The target is a ChrR-like cupin domain-containing protein from bacteria, and cupins are known for their compact β-barrel fold. Its sequence, which may be one domain of a longer protein, is: MPWGTFLVPQTGAELPSKSLFSDPDTGMQVMMLRYAAGFTNTWHTHPHAHGMYVLDGVLNTHRGQYGPGNFVWFPEGGWMEHGATADNDVTFLFITNKPFGIVYASEDDQPYPMFDA

The site combines strand residues, among them Thr5, Phe6, Leu7, Glu14, Ser17, Lys18, Ser19 and Gln29, with loops that supply Pro9, Pro24, Asp25, Pro47, Lys98 and Pro99. It therefore offers greasy patches, exposed backbone and a few charges. Every structure and every binding result described here is computed by a model; none is a laboratory measurement.

The starting binder is a 74-residue minibinder, and it is the first parent: MTDEEWIELMSYYIDKAERFLAKHGDNTDVEQVLVVLRGVRKFLKAGKIRLDDSKKIQIKINIAYFKRIAARNS

This is the structural model for those sequences.
């Protein structure tokens, strides 16, 4: 599966992604995602649980920093903030138990620019 | 499928999901399906995105998930 982009439906922002597995019976998804250096996915929640397994770079979160080989679990409905470090992209597996969804604390404060790369 | 065929497919399931909420009341999972389908359709219609394999999977998994919810409540 080649790299493509995952759409943030509220804004039209496109996140580098590669879909590895999806289960139509449960809505479970496994994908590779990449946050660009300096990016922070600001305070948000998901209507699903998800895991993040770091492949490359450092995942910077409200609970700490995680390098390659670390796994972090985020329960459904919890509020969170995570991103890359200032100097490096982070690439991780993103594993959900339902189809991806996201809600930011404020649409005006969401981290993705409308129609900007 | 053409972009128009993808738009028609999304429009069909947006309508079905809206009718589901009208009949059954609030359902966070169905509301999130609507958020995704409406978003993809909006930006595709506006010419701001193209449908690659990742976005097609995004559409299809949400449709399949909605269909399972609807079947459990039929």
């Amino acid at each position: 599966m080649p790299w493509g982009t995952f759409l943030v439906p509220q804004t039209g922002a496109e996140l580098p992604s590669k879909s590895l597995f999806s289960d139509p019976d449960t809505g479970m998804q496994v994908m590779m995602l990449r946050y660009a250096a300096g990016f922070t996915n600001t305070w948000h929640t998901h209507p699903h649980a998800h895991g993040m397994y770091v492949l490359d770079g450092v995942l910077n979160t409200h609970r700490g920093q995680y390098g390659p080989g670390n796994f972090v679990w985020f329960p459904e409905g919890g509020w969170m903030e995570h991103g890359a470090t200032a100097d490096n992209d982070v690439t991780f597996l993103f594993i959900t138990n339902k189809p991806f969804g996201i809600v930011y604390a404020s649409e005006d404060d969401q981290p993705y620019p409308m129609f900007d790369a | 499928m053409t972009d128009e065929e993808w738009i028609e497919l999304m429009s069909y399931y947006i309508d079905k999901a809206e009718r589901f909420l009208a009949k059954h009341g609030d359902n966070t999972d169905v509301e999130q399906v609507l958020v995704v389908l409406r978003g993809v359709r909006k930006f595709l219609k506006a010419g701001k995105i193209r449908l690659d394999d990742s976005k097609k999977i995004q559409i299809k998994i949400n449709i399949a998930y909605f269909k399972r919810i609807a079947a459990r409540n039929s």

Its second helix, a following loop and its third helix meet the target. On helix 2, binder Asp29 pairs with target Lys98, while Gln32, Val35, Val40 and Phe43 cover Pro47, Pro9, Leu7 and Thr11 with Gly12. In the loop, Ile49 sits against Leu7 and Glu14, and Asp52 hydrogen-bonds to the backbone of Thr5. On helix 3, Ser54 bonds to Ser17, Lys55 reaches Thr5 and Glu14, Gln58 meets Phe6 and Leu7, Ile61 and Ala64 lie near Pro24, Tyr65 covers Thr26, Lys98 and Pro99, and Arg68 pairs with Asp25.

The first mutant combines glutamine 32 to lysine, lysine 48 to arginine and lysine 55 to arginine. It is a much poorer predicted binder than the parent. In the parent, Gln32 rests on target Pro47, Lys48 grazes Glu14, and Lys55 bonds to Thr5 and forms a salt bridge with Glu14. The model finds no dependable placement for the mutant, so its new contacts cannot be read. Arginine keeps the positive charge at 55 but is bulkier, which may not suit this spot; the three replacements cannot be separated.

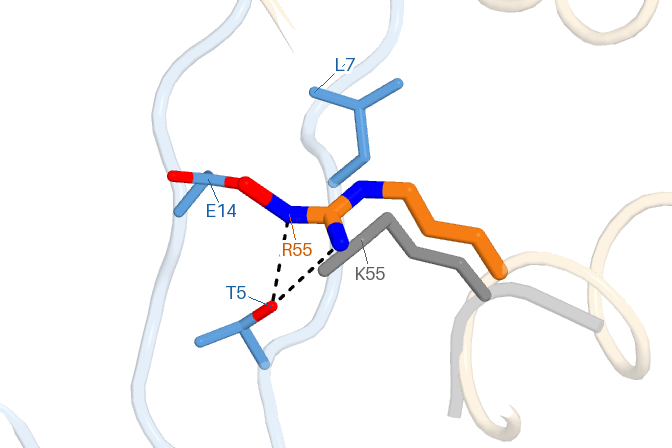
Lysine 55 to arginine, with the old side chain in gray, the new one in orange and target residues Thr5, Leu7 and Glu14 in blue. In every panel, a dashed line is a polar contact in that particular model; the description keeps to bonds found in a majority of the models.

The next mutant carries isoleucine 49 to valine, aspartate 52 to proline and arginine 68 to tyrosine. Predicted binding is greatly reduced. The parent uses Asp52 to hold the backbone of Thr5 and Arg68 to pair with target Asp25, and again no trustworthy complex emerges for comparison. Proline's side chain cannot make the hydrogen bond that aspartate makes, and tyrosine lacks arginine's positive charge, so either loss may contribute.

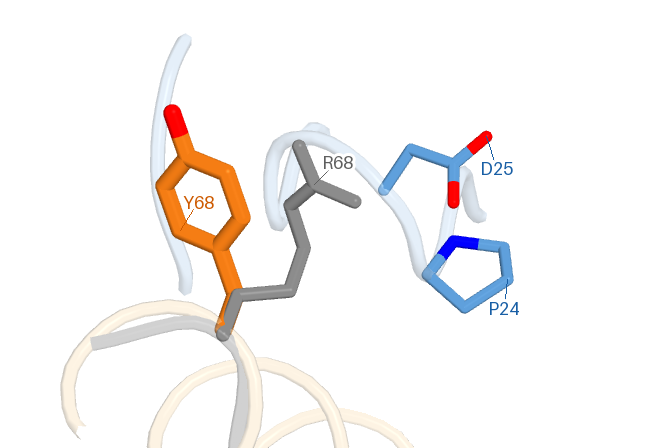
Arginine 68 to tyrosine, laid onto the earlier design's pose, with target residues Pro24 and Asp25.

With glutamine 32 to leucine, lysine 55 to histidine and glutamine 58 to phenylalanine, the replacements are predicted to be strongly deleterious together. Gln58 normally touches Phe6 and hydrogen-bonds to the backbone of Leu7, a bond phenylalanine's side chain cannot make. Histidine is also less reliably charged than lysine opposite Glu14. These are plausible costs, though the mutant's position on the target is too uncertain to confirm them.

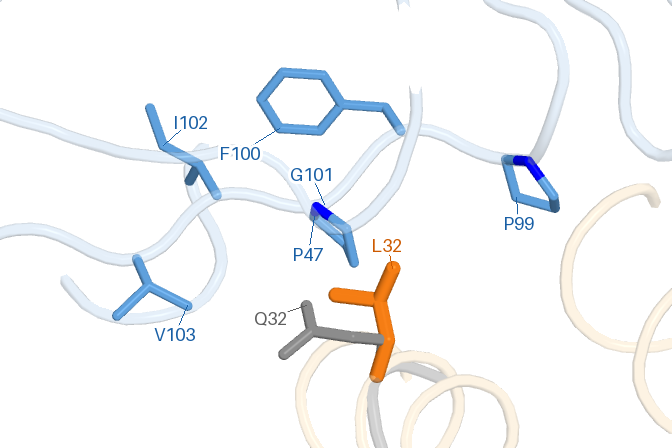
Glutamine 32 to leucine, laid onto the earlier design's pose, with target residues Pro47, Pro99, Phe100, Gly101, Ile102 and Val103.

Another mutant of the same parent has glutamine 32 to phenylalanine, isoleucine 49 to leucine and aspartate 52 to glutamine. It is a poorer predicted binder, though this time the complex is well enough defined to inspect. Phe32 keeps Pro47 and adds Val103; Gln52 keeps its bond to the Thr5 backbone and adds contacts with Thr5 and Gly4. Leu49 keeps Leu7 but gives up Glu14, and the unchanged Ser54 switches its bond from Ser17 to the Thr5 backbone. On balance the contacts do not explain the decline.

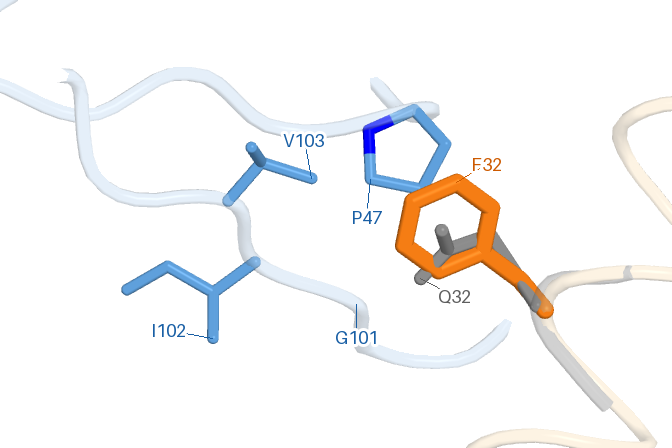
Glutamine 32 to phenylalanine, with target residues Pro47, Gly101, Ile102 and Val103.

Phenylalanine 43 to asparagine, lysine 55 to threonine and isoleucine 61 to threonine make up the following mutant. The set is predicted to be very harmful. In the parent, Phe43 covers Thr11 and Gly12, while Ile61 lies across Pro24, Gly27 and Gln29. All three replacements shorten the side chain or make it more polar, and threonine 55 has no charge to offer Glu14. Lost greasy surface and lost charge are both likely contributors, but no reliable pose shows their shares.

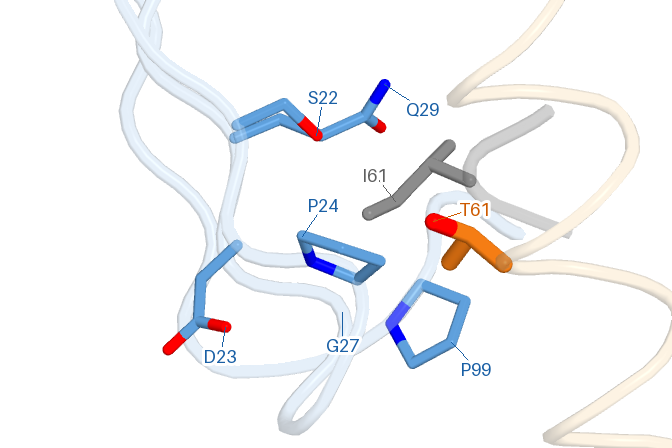
Isoleucine 61 to threonine, with target residues Ser22, Asp23, Pro24, Gly27, Gln29 and Pro99.

Next come aspartate 29 to asparagine, aspartate 52 to alanine and arginine 68 to asparagine. Compared with the parent, predicted binding is far worse. The parent's Asp29 pairs with target Lys98 and its Arg68 with target Asp25; asparagine is neutral and can do neither. Losing charge at both ends probably hurts, as may losing the Asp52 bond to Thr5, although the model gives no firm view of the altered interface.

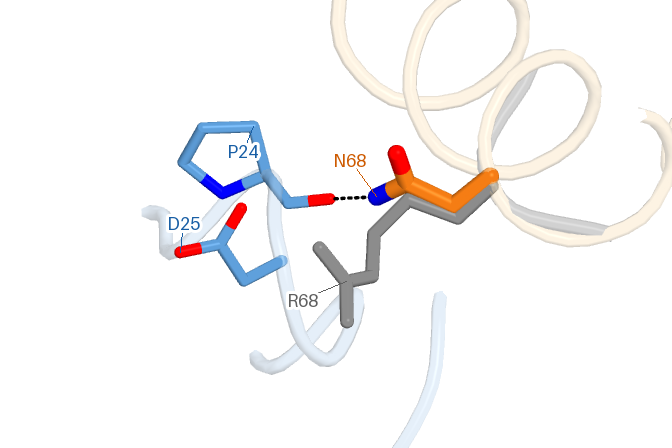
Arginine 68 to asparagine, with target residues Pro24 and Asp25.

Aspartate 29 to glutamate, phenylalanine 43 to isoleucine and lysine 55 to arginine are then tried together. This mutant too is a far poorer predicted binder. Both charged positions keep their sign, so charge alone does not account for the result. Changes in side-chain size, or the loss of the aromatic ring beside Thr11 and Gly12, may matter, but the binding arrangement is unresolved.

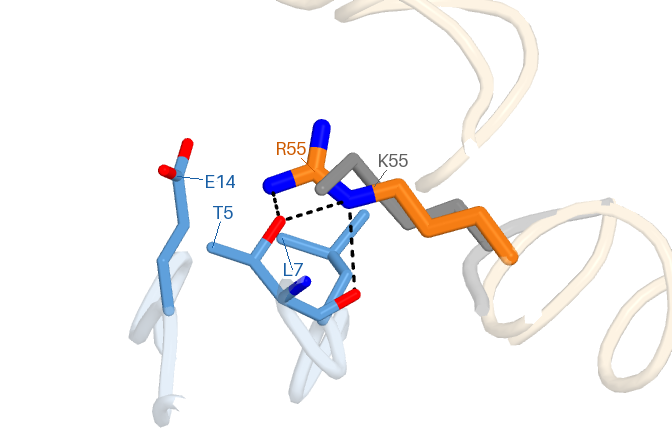
Lysine 55 to arginine, with target residues Thr5, Leu7 and Glu14.

The mutant with tyrosine 13 to tryptophan, serine 54 to aspartate and arginine 68 to lysine is predicted to be essentially neutral, so the parent stays. Residue 13 has no steady target contact before or after. Asp54 keeps the bond to Ser17 and adds bonds to the backbone of Gly4 and Ser19. Lys68 keeps the salt bridge with Asp25 but drops the backbone bond. Retained positive charge may be why this change at 68 is tolerated.

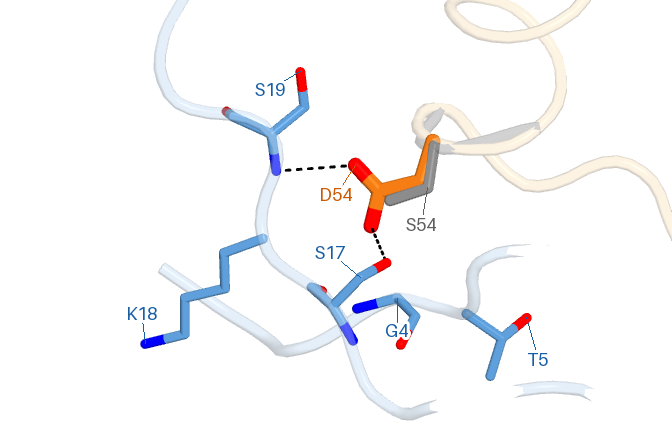
Serine 54 to aspartate, with target residues Gly4, Thr5, Ser17, Lys18 and Ser19.

Phenylalanine 43 to valine, lysine 48 to leucine and alanine 64 to serine follow. Predicted binding is reduced. Val43 leaves Thr11 and Gly12 for Leu7 and Phe115, Leu48 also settles on Phe115, and Ser64 still touches Pro24. Elsewhere, Lys42 gains Ala117 and Ile61 gains Asp23. The new greasy contacts evidently do not compensate in the model; the smaller side chain at 43 may fill its place less well.

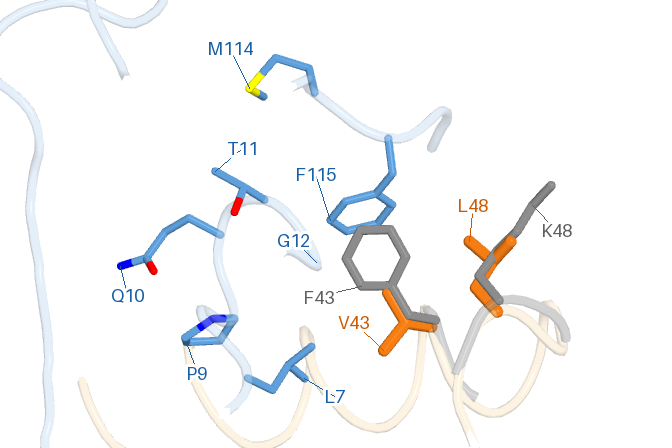
Phenylalanine 43 to valine and lysine 48 to leucine, with target residues Leu7, Pro9, Gln10, Thr11, Gly12, Met114 and Phe115.

Alanine 17 to glycine, serine 54 to isoleucine and arginine 68 to lysine form the next mutant. It is a far better predicted binder, and all three replacements carry forward in the new parent. Residue 17 touches nothing on the target, and Lys68 again keeps its salt bridge with Asp25. The striking change is at 54: serine's single bond to Ser17 gives way to broad contact with Gly4, Thr5, Phe6, Ser17, Lys18 and Ser19. Isoleucine's larger nonpolar surface is the likeliest source of the gain, though it is not tested alone.

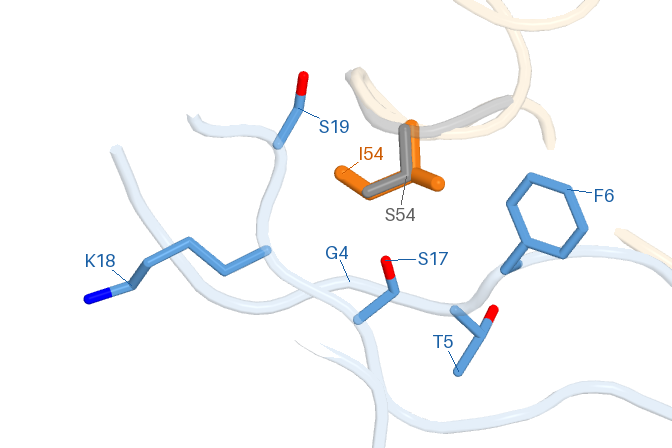
Serine 54 to isoleucine, with target residues Gly4, Thr5, Phe6, Ser17, Lys18 and Ser19.

On this new parent, the replacements are isoleucine 57 to leucine, isoleucine 61 to lysine and alanine 64 to leucine. The mutant is a poorer predicted binder. Lys61 touches Ser22 and Gln29 but leaves Pro24 and Gly27, Leu64 loses Pro24, and residue 57 has only marginal contacts either way. A charged side chain probably suits the greasy ground at 61 less well than isoleucine does.

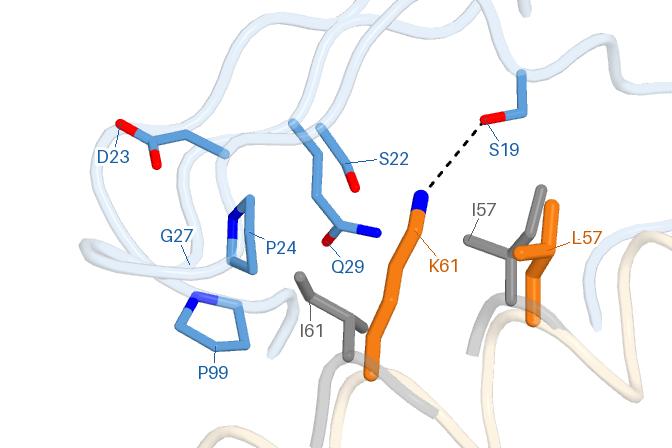
Isoleucine 61 to lysine and isoleucine 57 to leucine, with target residues Ser19, Ser22, Asp23, Pro24, Gly27, Gln29 and Pro99.

Phenylalanine 43 to arginine, aspartate 53 to threonine and isoleucine 61 to serine are predicted to be harmful in combination. Arg43 keeps Gly12, gains Leu7 and bonds to the backbone of Pro9, but no longer covers Thr11. Ser61 has only faint contacts, Thr53 loses a slight touch on Pro2, and the unchanged Lys55 comes away from Leu7. Serine's small, polar side chain likely leaves the patch near Pro24 poorly covered.

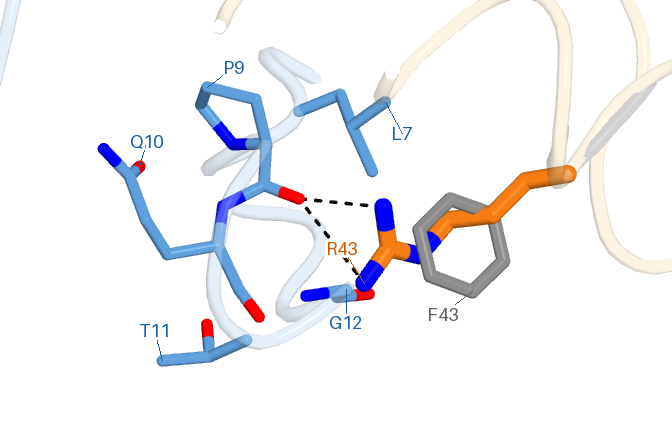
Phenylalanine 43 to arginine, with target residues Leu7, Pro9, Gln10, Thr11 and Gly12.

The following mutant has aspartate 26 to glutamate, glutamate 31 to lysine and isoleucine 49 to valine. Predicted binding is improved, and these three replacements join the parent. Residues 26 and 31 have no steady target contact in either version. Val49 keeps Glu14 but loses Leu7, and the unchanged Val35 lets go of Gln10. The contacts therefore do not explain the gain, and it cannot be assigned to any one replacement.

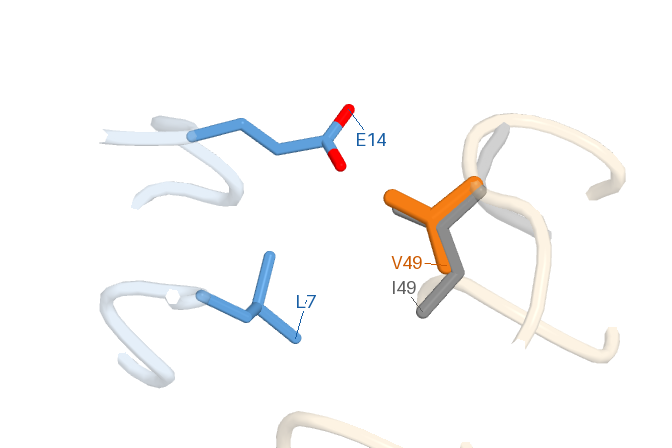
Isoleucine 49 to valine, with target residues Leu7 and Glu14.

From that parent, lysine 31 to alanine, valine 40 to tyrosine and isoleucine 54 to asparagine give a poorer predicted binder. Tyr40 keeps Leu7, adds its backbone and reaches Pro9. Asn54, however, trades the broad contact of isoleucine for one bond to the Ser19 backbone, and nearby Lys55 loses its bond to the Thr5 backbone. Asparagine's smaller nonpolar surface is a reasonable explanation, with the other replacements still in play.

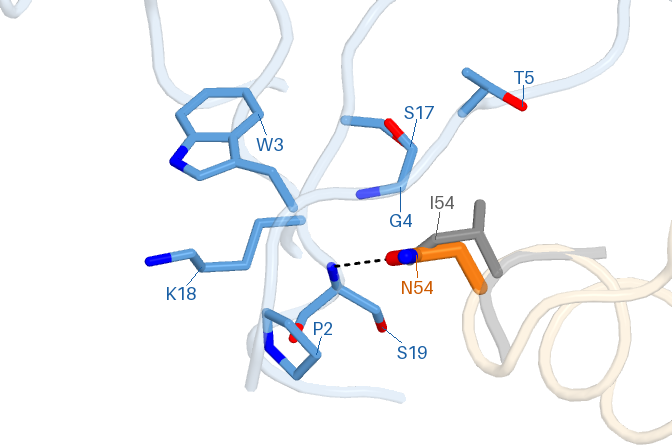
Isoleucine 54 to asparagine, with target residues Pro2, Trp3, Gly4, Thr5, Ser17, Lys18 and Ser19.

Valine 35 to leucine, glycine 39 to phenylalanine and phenylalanine 43 to histidine are tested together against the same parent. They are predicted to be severely deleterious. Leu35 moves from Pro9 to Gln10, Phe39 lands on Leu7, Gly12 and Phe115, and His43 leaves Thr11 and Gly12 for Phe115. Val40 and Val49 lose their contacts with Leu7 and Glu14. Bulk introduced at glycine 39 may be displacing its neighbors.

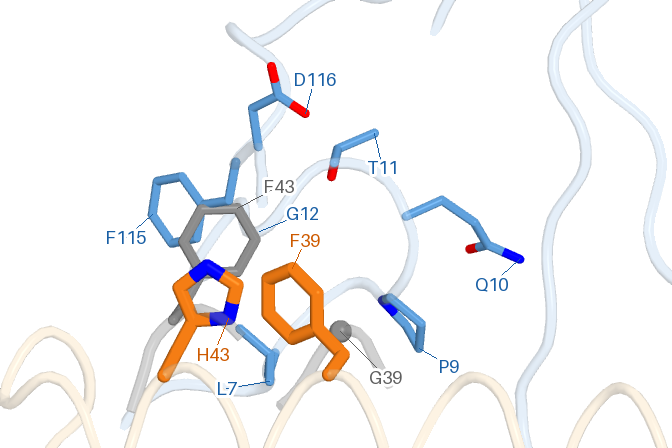
Glycine 39 to phenylalanine and phenylalanine 43 to histidine, with target residues Leu7, Pro9, Gln10, Thr11, Gly12, Phe115 and Asp116.

Finally, valine 40 to phenylalanine, alanine 64 to valine and tyrosine 65 to isoleucine produce a much poorer predicted binder than the parent. Phe40 still meets Leu7 and Val64 still meets Pro24. Ile65 keeps Pro99 and gains Gly27 but loses Thr26 and Lys98, and Asp29 no longer pairs with Lys98. Losing tyrosine's large aromatic surface is a likely part of the cost.

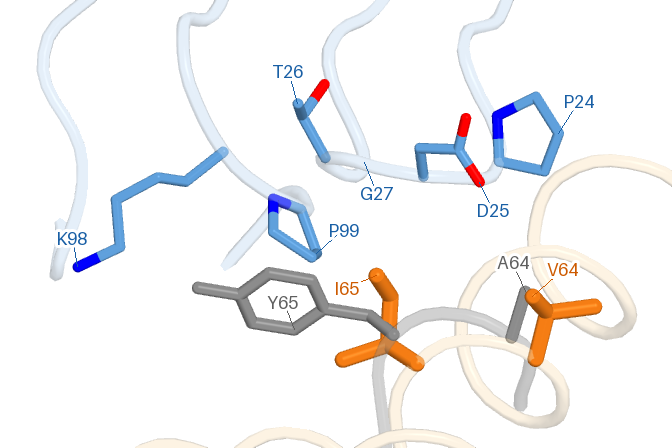
Tyrosine 65 to isoleucine and alanine 64 to valine, with target residues Pro24, Asp25, Thr26, Gly27, Lys98 and Pro99.

The best design is thus the parent carrying glycine 17, glutamate 26, lysine 31, valine 49, isoleucine 54 and lysine 68, predicted to bind far better than the start: MTDEEWIELMSYYIDKGERFLAKHGENTDVKQVLVVLRGVRKFLKAGKVRLDDIKKIQIKINIAYFKKIAARNS

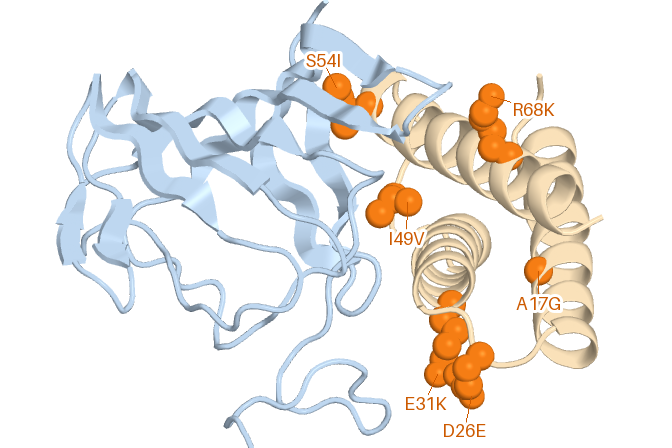
The whole final complex, with the target in pale blue, the binder in pale orange and the side chains that differ from the start as orange spheres.

For this target, the predictions favor a binder with a nonpolar center and well-placed charges at its edges. Position 54 gives the clearest lesson: isoleucine spreads across Gly4 to Phe6 and Ser17 to Ser19, aspartate is merely tolerated, and asparagine appears in a poorer mutant. Isoleucine also looks best at 61, where threonine, lysine and serine all occur in losing sets, and phenylalanine at 43, where none of five alternatives succeeds. Tyrosine at 65 and small alanine at 64 are worth keeping, as are valine at 40 and glycine at 39.

Among the charges, position 68 needs a positive side chain for Asp25, and lysine serves; position 29 favors aspartate for Lys98. Lysine at 55, aspartate at 52 and glutamine at 32 and 58 are best left alone, since every replacement tried there sits in a losing mutant. Valine at 49 is compatible with the best design, but its own effect is unknown. What to avoid is polar substitution on the greasy patches, loss of the edge charges, and added bulk where the helix sits close. Because replacements always come in threes, these remain preferences rather than proven rules.